# Fitting a nanobody to a SnoaL-like domain

A surface that mixes aromatic rings with charged side chains poses a chemical problem: a binder has to shield the greasy parts from water without burying a charge that has no partner. The site in this run, on a bacterial SnoaL-like domain-containing protein, was such a surface, and the binder was a 115-residue nanobody.

Target sequence: MSKLIIQKFITAANSYDTQTVLDLFATDAVIDDVSVGENFEGLAGIKKYITTFFFGYHTKTELLSLEHTETGKILAKVDFTGDFGHETGGLEFRFNEAGLITIINAFLD

Starting nanobody: QLQLVESGGGLVQAGGSMRLSCAASRNIAYYVMGWHRQAPGKQRELVAKIYDDSTNYADSVKGRFTISRDNTKNTVYLQMNSLKVEDTAVYYCAAKTPFVKSDYWGQGTQVTVSS

Here is the predicted structure of the unmutated complex.
């Protein structure tokens, strides 16, 4: 279930558990972050994204809601707290048929 | 507020070298820091960026330009070697992070490469 995978992503990210986070992604997955205007491609790009920004800022993410935005897309509305302070935003997930994350579109409100 | 101030620009002959500096008013450790440039009549373009230990360069400057940072001085540098007339532009320092919606930009520093 895609909801359980998103919850596992958030729990692993909050625990700074790099390998558990990476195991949720397809090997060719991408994180596209609007705030930096950059695509973080593949497991190496995803690792750099989470370690630099989530772990580096000691980010804690709280899931606020989940909603379908289109077929195959799930928007997780989130609250971020970390060394930067506090922000709200979204993580929009896409999955392949195996249930692995293929795309995250990340943005702030 | 993060403030960025560029310095080091000026006039240089083709083939020469120049180093730009970008002093930040706060800790830059977890920003994607970058240099952009805008030539007359052209759109602003990314030149180089650095986050953590990763760097990325526009194809037009690879092998000639090096971005670096000194987190203890909150400063980012752009070392420009083998300068060409087409490198003439205003160079801007930028800071971006997933957790701050607004990008931060400096005022820019002029680099003019004469033949």

All structures and effects described here came from computational prediction, and none was measured. Each variant was made from the best nanobody so far, called the template, and compared with it. Residues are numbered sequentially along each chain, with no antibody numbering scheme.

## 1. Pro98Tyr

The first edit replaced a rigid proline in CDR3, the nanobody's third binding loop, with a large aromatic residue. The starting design could not be placed reliably on the target, so Pro98 had no assignable contacts. The model estimated that Pro98Tyr diminished binding. The variant's placement was uncertain too, so contacts could not explain the loss.

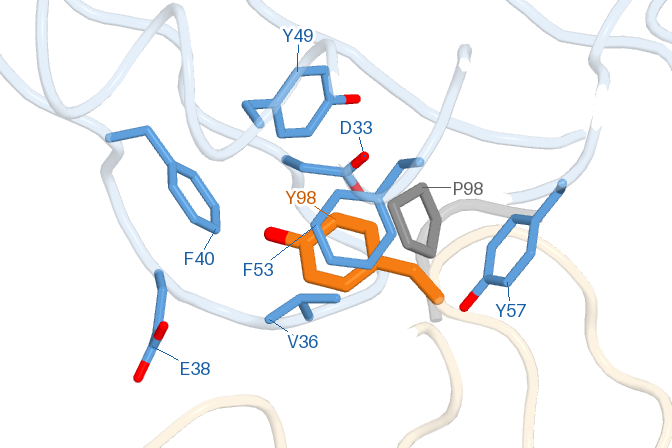
Pro98Tyr, with the old side chain in gray, the new one in orange and target residues, including Asp33, Val36, Tyr49 and Phe53, in blue. In every panel, a dashed line is a polar contact in that particular model; the text follows the consensus of the predictions, so the two can differ.

## 2. Tyr51Ser

In CDR2, Tyr51, whose partners were unknown, was cut down to serine. The prediction suggested that this left affinity for the target lower. No dependable binding geometry emerged, although the loss of nonpolar surface was one possible cause.

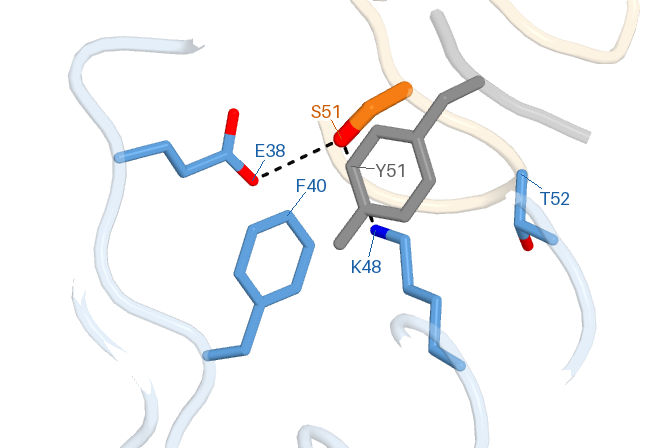
Tyr51Ser with target Glu38, Phe40, Lys48 and Thr52.

## 3. Phe99Arg

Phe99 in CDR3, also without defined contacts, became a positively charged arginine. The computed verdict was weaker binding than the template's. There was no trustworthy interface to inspect, but the result hinted that this position preferred a ring to a flexible, charged chain.

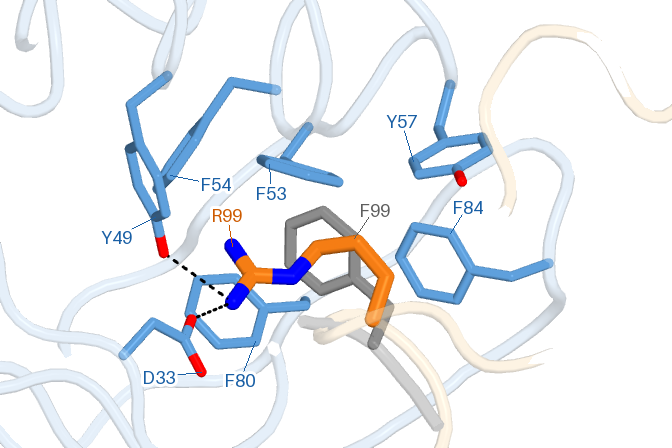
Phe99Arg with target residues including Phe53, Phe54, Tyr57, Phe80 and Phe84.

## 4. Tyr31Ala

This edit reduced Tyr31 in CDR1, which had no established partner, to alanine. With Tyr31Ala in place, predicted binding was weaker than for the template. The complex remained ill defined, leaving open whether the ring had served the interface or the loop's own shape.

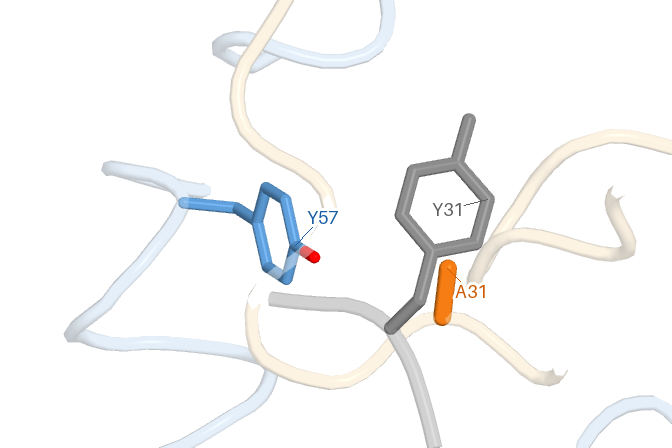
Tyr31Ala with target Tyr57.

## 5. Ser54Glu

Glutamate brought length and negative charge to CDR2 in place of Ser54, whose contacts were unresolved. What the variant did to modelled binding was essentially nothing. It gave no reliable orientation either, and the edit was not kept.

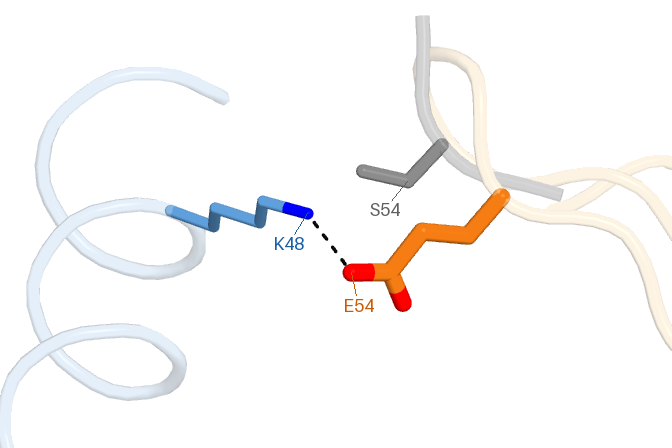
Ser54Glu with target Lys48.

## 6. Asp52Met + Phe99Gln

Two edits came together, removing a charge from CDR2 and exchanging the CDR3 phenyl ring for a polar amide. Neither original residue had known contacts. According to the structural model, the pair decreased binding. With no credible complex and neither edit tested alone, the loss could not be apportioned.

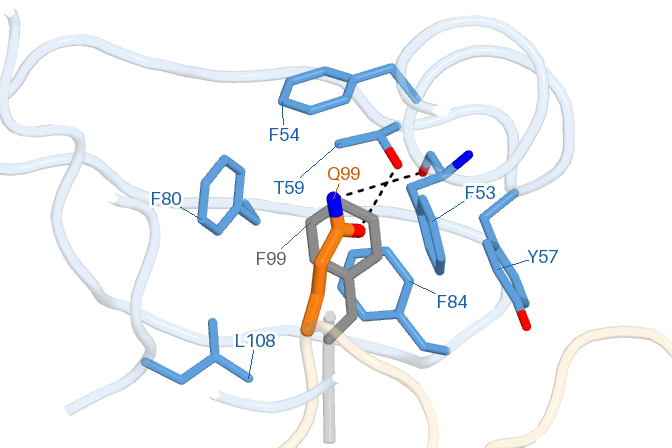
Phe99Gln, one edit of the pair, with target residues including Phe53, Tyr57, Thr59 and Phe84.

## 7. Lys49Arg

Lys49 in CDR2, its partners undetermined, became arginine, which spreads the same charge over a broader group. The model estimated that this did not appreciably change binding. The arrangement on the target stayed uncertain, and the starting design remained the template.

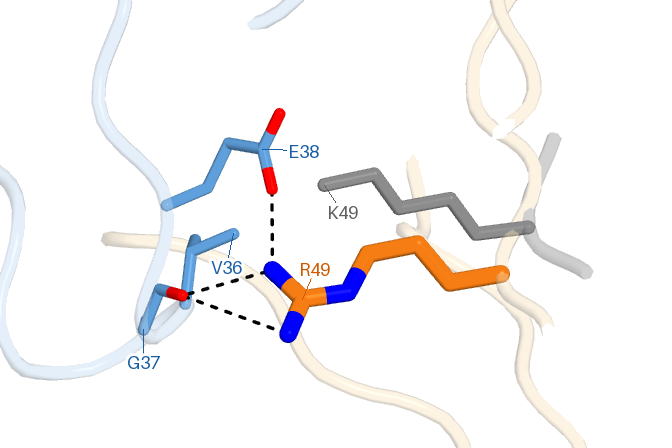
Lys49Arg with target Val36, Gly37 and Glu38.

## 8. Tyr51Leu

Tyr51 in CDR2, still without assignable contacts, was this time replaced by leucine. It appeared from the prediction that affinity was now far higher, and the variant became the template.

The nanobody took up a well-defined position, with its Leu51 against target Phe40, Lys48 and Phe53. Two phenyl rings and the hydrocarbon stem of a lysine make good company for leucine. Since serine had done worse than tyrosine, shrinking the residue was not enough; the position probably needed nonpolar bulk of a suitable shape.

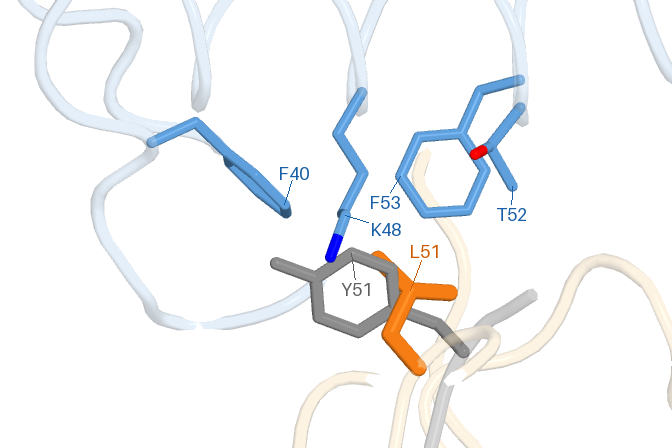
Tyr51Leu with target Phe40, Lys48, Thr52 and Phe53.

## 9. Tyr30Val + Thr97Val

Valine replaced both Tyr30 in CDR1 and Thr97 in CDR3. The tyrosine had rested on target Thr52, Gly56 and Tyr57, making a backbone hydrogen bond to the last, and the threonine had also hydrogen-bonded to Tyr57. The computed call was much weaker binding than the template's.

The defined complex was lost. Valine resembles threonine in shape but lacks its hydroxyl, so a missing hydrogen bond was a plausible cause, though this variant could not separate the two edits.

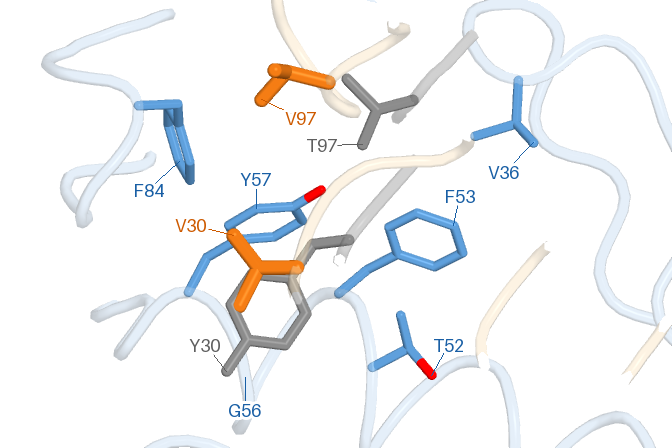
Tyr30Val + Thr97Val with target residues including Thr52, Gly56 and Tyr57.

## 10. Thr97Leu

Here the nanobody's Thr97, hydrogen-bonded to target Tyr57, was changed on its own. With leucine in place, predicted binding was far weaker than for the template. The nanobody could no longer be positioned with confidence. The missing hydroxyl, the added bulk or both may have been responsible.

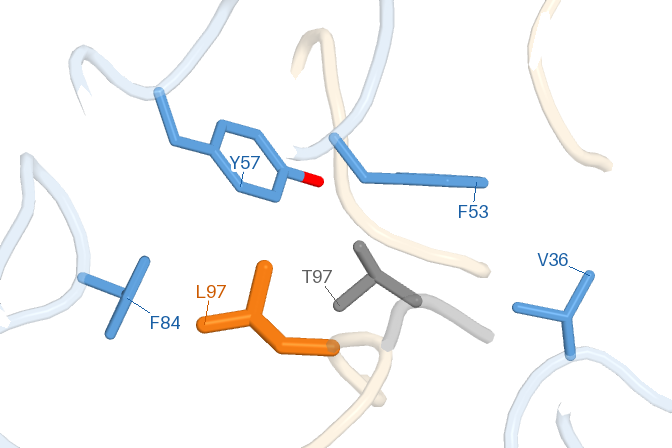
Thr97Leu with target Val36, Phe53, Tyr57 and Phe84.

## 11. Phe99Tyr

This edit added a hydroxyl to Phe99, which in the template sat in a largely aromatic pocket formed by target Phe53, Phe54, Tyr57, Thr59, Phe80 and Phe84. Its effect on modelled binding was negligible, and phenylalanine was retained.

The tyrosine hydrogen-bonded to target Thr59 and the Phe53 backbone while packing against Phe53, Tyr57, Phe80 and Phe84. Elsewhere, nanobody Asp53 gained a salt bridge to target Lys48. The new bonds may only have repaid the cost of stripping water from the hydroxyl.

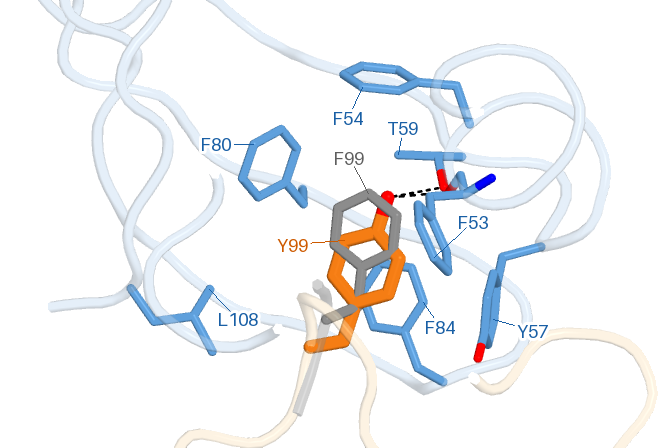
Phe99Tyr with target residues including Phe53, Tyr57, Thr59 and Phe80.

## 12. Tyr30Val + Ser54Asp

Valine in CDR1 was now combined with aspartate in CDR2. Tyr30 had lain against target Thr52, Gly56 and Tyr57, and the nanobody's Ser54 had hydrogen-bonded to target Lys48. According to the structural model, the pair increased binding, and both edits entered the template.

Val30 still touched target Gly56 and Tyr57, but without the Thr52 contact or the backbone hydrogen bond. Nanobody Asp54 lay against target Lys48 in a salt bridge, and nanobody Asp52 gained one to the same lysine. Charge pairing may have helped, but neither edit was isolated. Glutamate at position 54 had made no difference earlier, perhaps because of its length or the different template.

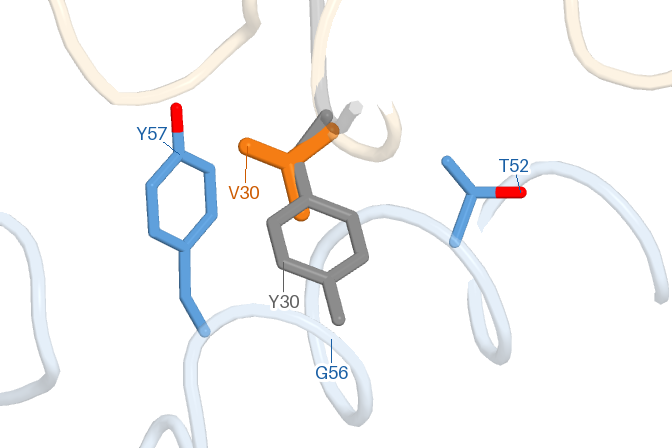
Tyr30Val, one edit of the pair, with target Thr52, Gly56 and Tyr57.

## 13. Val32Leu

Val32 in CDR1, which touched target Val36, was enlarged by one carbon to leucine. The model estimated that this boosted binding, and the edit was carried forward.

The leucine kept that contact and also reached target Glu38, against which nanobody Lys49 now packed as well. The longer side chain probably filled space that valine had left open.

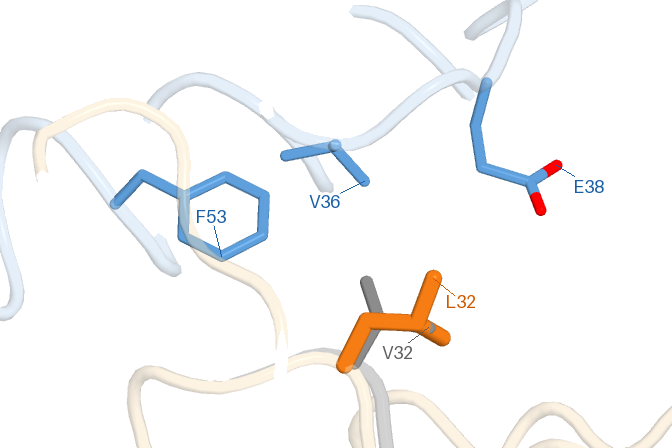
Val32Leu with target Val36, Glu38 and Phe53.

## 14. Phe99Trp

Tryptophan replaced the nanobody's Phe99 in the target's aromatic pocket. Predicted affinity seemed to stay about where it was, so the template did not change.

The indole kept the phenylalanine's partners, reached target Leu108 and hydrogen-bonded to the target's Phe53 backbone. Nanobody Val30 gained a backbone hydrogen bond to target Tyr57, and nanobody Leu51 touched target Thr52. However, nanobody Thr97 stopped packing against target Tyr57, and a salt bridge to target Lys48 merely passed from nanobody Asp52 to Asp53. The gains may have been offset by the adjustments needed to house a larger ring.

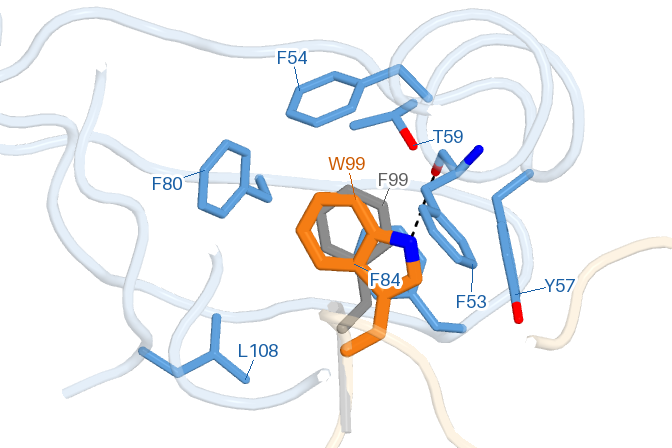
Phe99Trp with target residues including Phe53, Phe54, Phe80, Phe84 and Leu108.

## 15. Thr97Lys

Lysine replaced Thr97 in CDR3, which both leaned on target Tyr57 and hydrogen-bonded to it. Binding was computed to be greatly weakened relative to the template. No reliable complex remained. As with leucine, a longer side chain presumably could not reproduce threonine's close polar contact, and a charge would be costly to bury there.

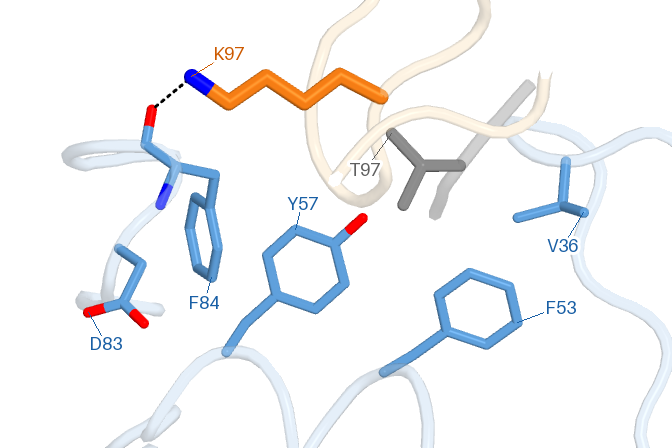
Thr97Lys with target Val36, Phe53, Tyr57, Asp83 and Phe84.

## 16. Phe99Leu

The nanobody's Phe99, surrounded by the target's aromatic rings and Thr59, became leucine, which is also hydrophobic. What this did to modelled binding was to reduce it sharply.

Leucine still met target Tyr57, Phe80 and Phe84 but lost Phe53, Phe54 and Thr59, and added packing between nanobody Asp54 and target Lys48 did not compensate. Given that tyrosine and tryptophan were tolerated, the pocket apparently needed the reach and flat face of a ring.

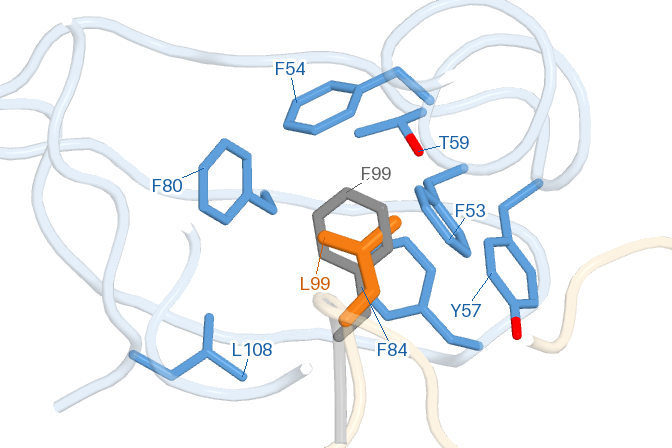
Phe99Leu with target residues including Phe53, Phe54, Tyr57 and Thr59.

## 17. Val30Glu + Phe99Leu

The same replacement of the pocket-filling Phe99 was combined with glutamate at CDR1 position 30, where valine had touched target Gly56 and Tyr57. With both edits in place, predicted binding was far weaker than for the template. The nanobody had no dependable placement. Phe99Leu alone had already caused a large loss, so the glutamate's share was unclear.

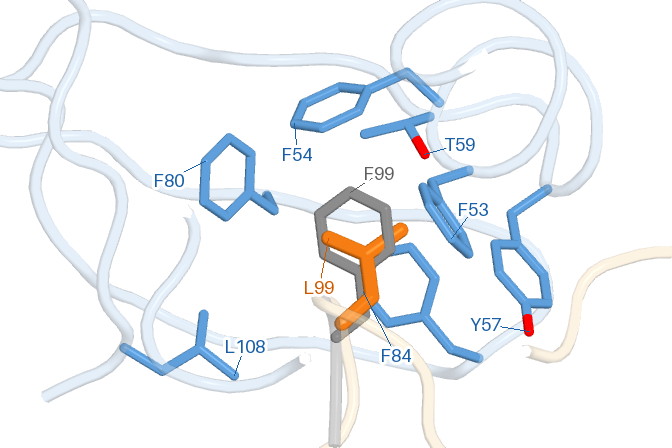
Phe99Leu, one edit of the pair, with target residues including Phe53, Tyr57, Phe80 and Phe84.

## What this target wants from a binder

The best design was variant 13, carrying Tyr30Val + Val32Leu + Tyr51Leu + Ser54Asp. It had a confidently modelled interface and was predicted to bind far better than the start.

Final nanobody: QLQLVESGGGLVQAGGSMRLSCAASRNIAVYLMGWHRQAPGKQRELVAKILDDDTNYADSVKGRFTISRDNTKNTVYLQMNSLKVEDTAVYYCAAKTPFVKSDYWGQGTQVTVSS

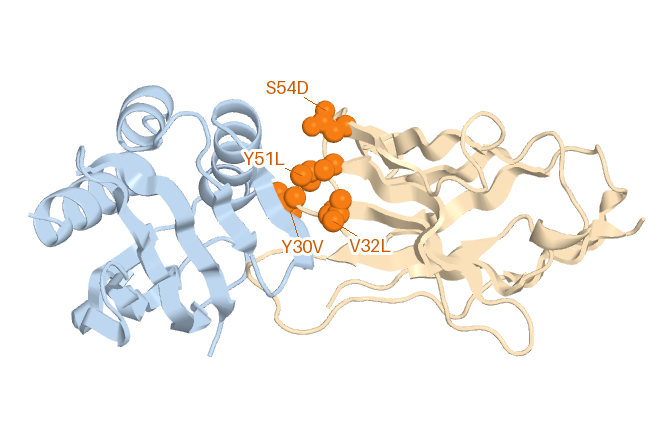
The final complex, with the target in pale blue, the nanobody in pale orange and the side chains that differ from the start as orange spheres.

In CDR3, the predictions favored an aromatic ring at position 99 to fill the target's pocket, with phenylalanine doing about as well as tyrosine or tryptophan despite their extra hydrogen bonds. They also favored the small, polar Thr97, bonded to target Tyr57. Between those nanobody residues, Pro98 lay against target Asp33, Val36, Tyr49 and Phe53 in the final model.

In the other loops, they favored leucine at position 51, against target Phe40, Lys48 and Phe53, which was the largest predicted gain, and leucine at 32, against target Val36 and Glu38. Complementary charges accompanied this packing: nanobody Asp52 and Asp54 paired with target Lys48, and nanobody Lys49 with target Glu38. Their separate contributions were not established, and Asp54 was favored only together with Val30.

The predictions argued against a nonaromatic residue at nanobody position 99, a longer side chain at 97, tyrosine at 98, serine or tyrosine at 51, and alanine at 31. Overall, they favored side chains that matched the shape of the target's hydrophobic surface, with polar partners for the polar groups around it.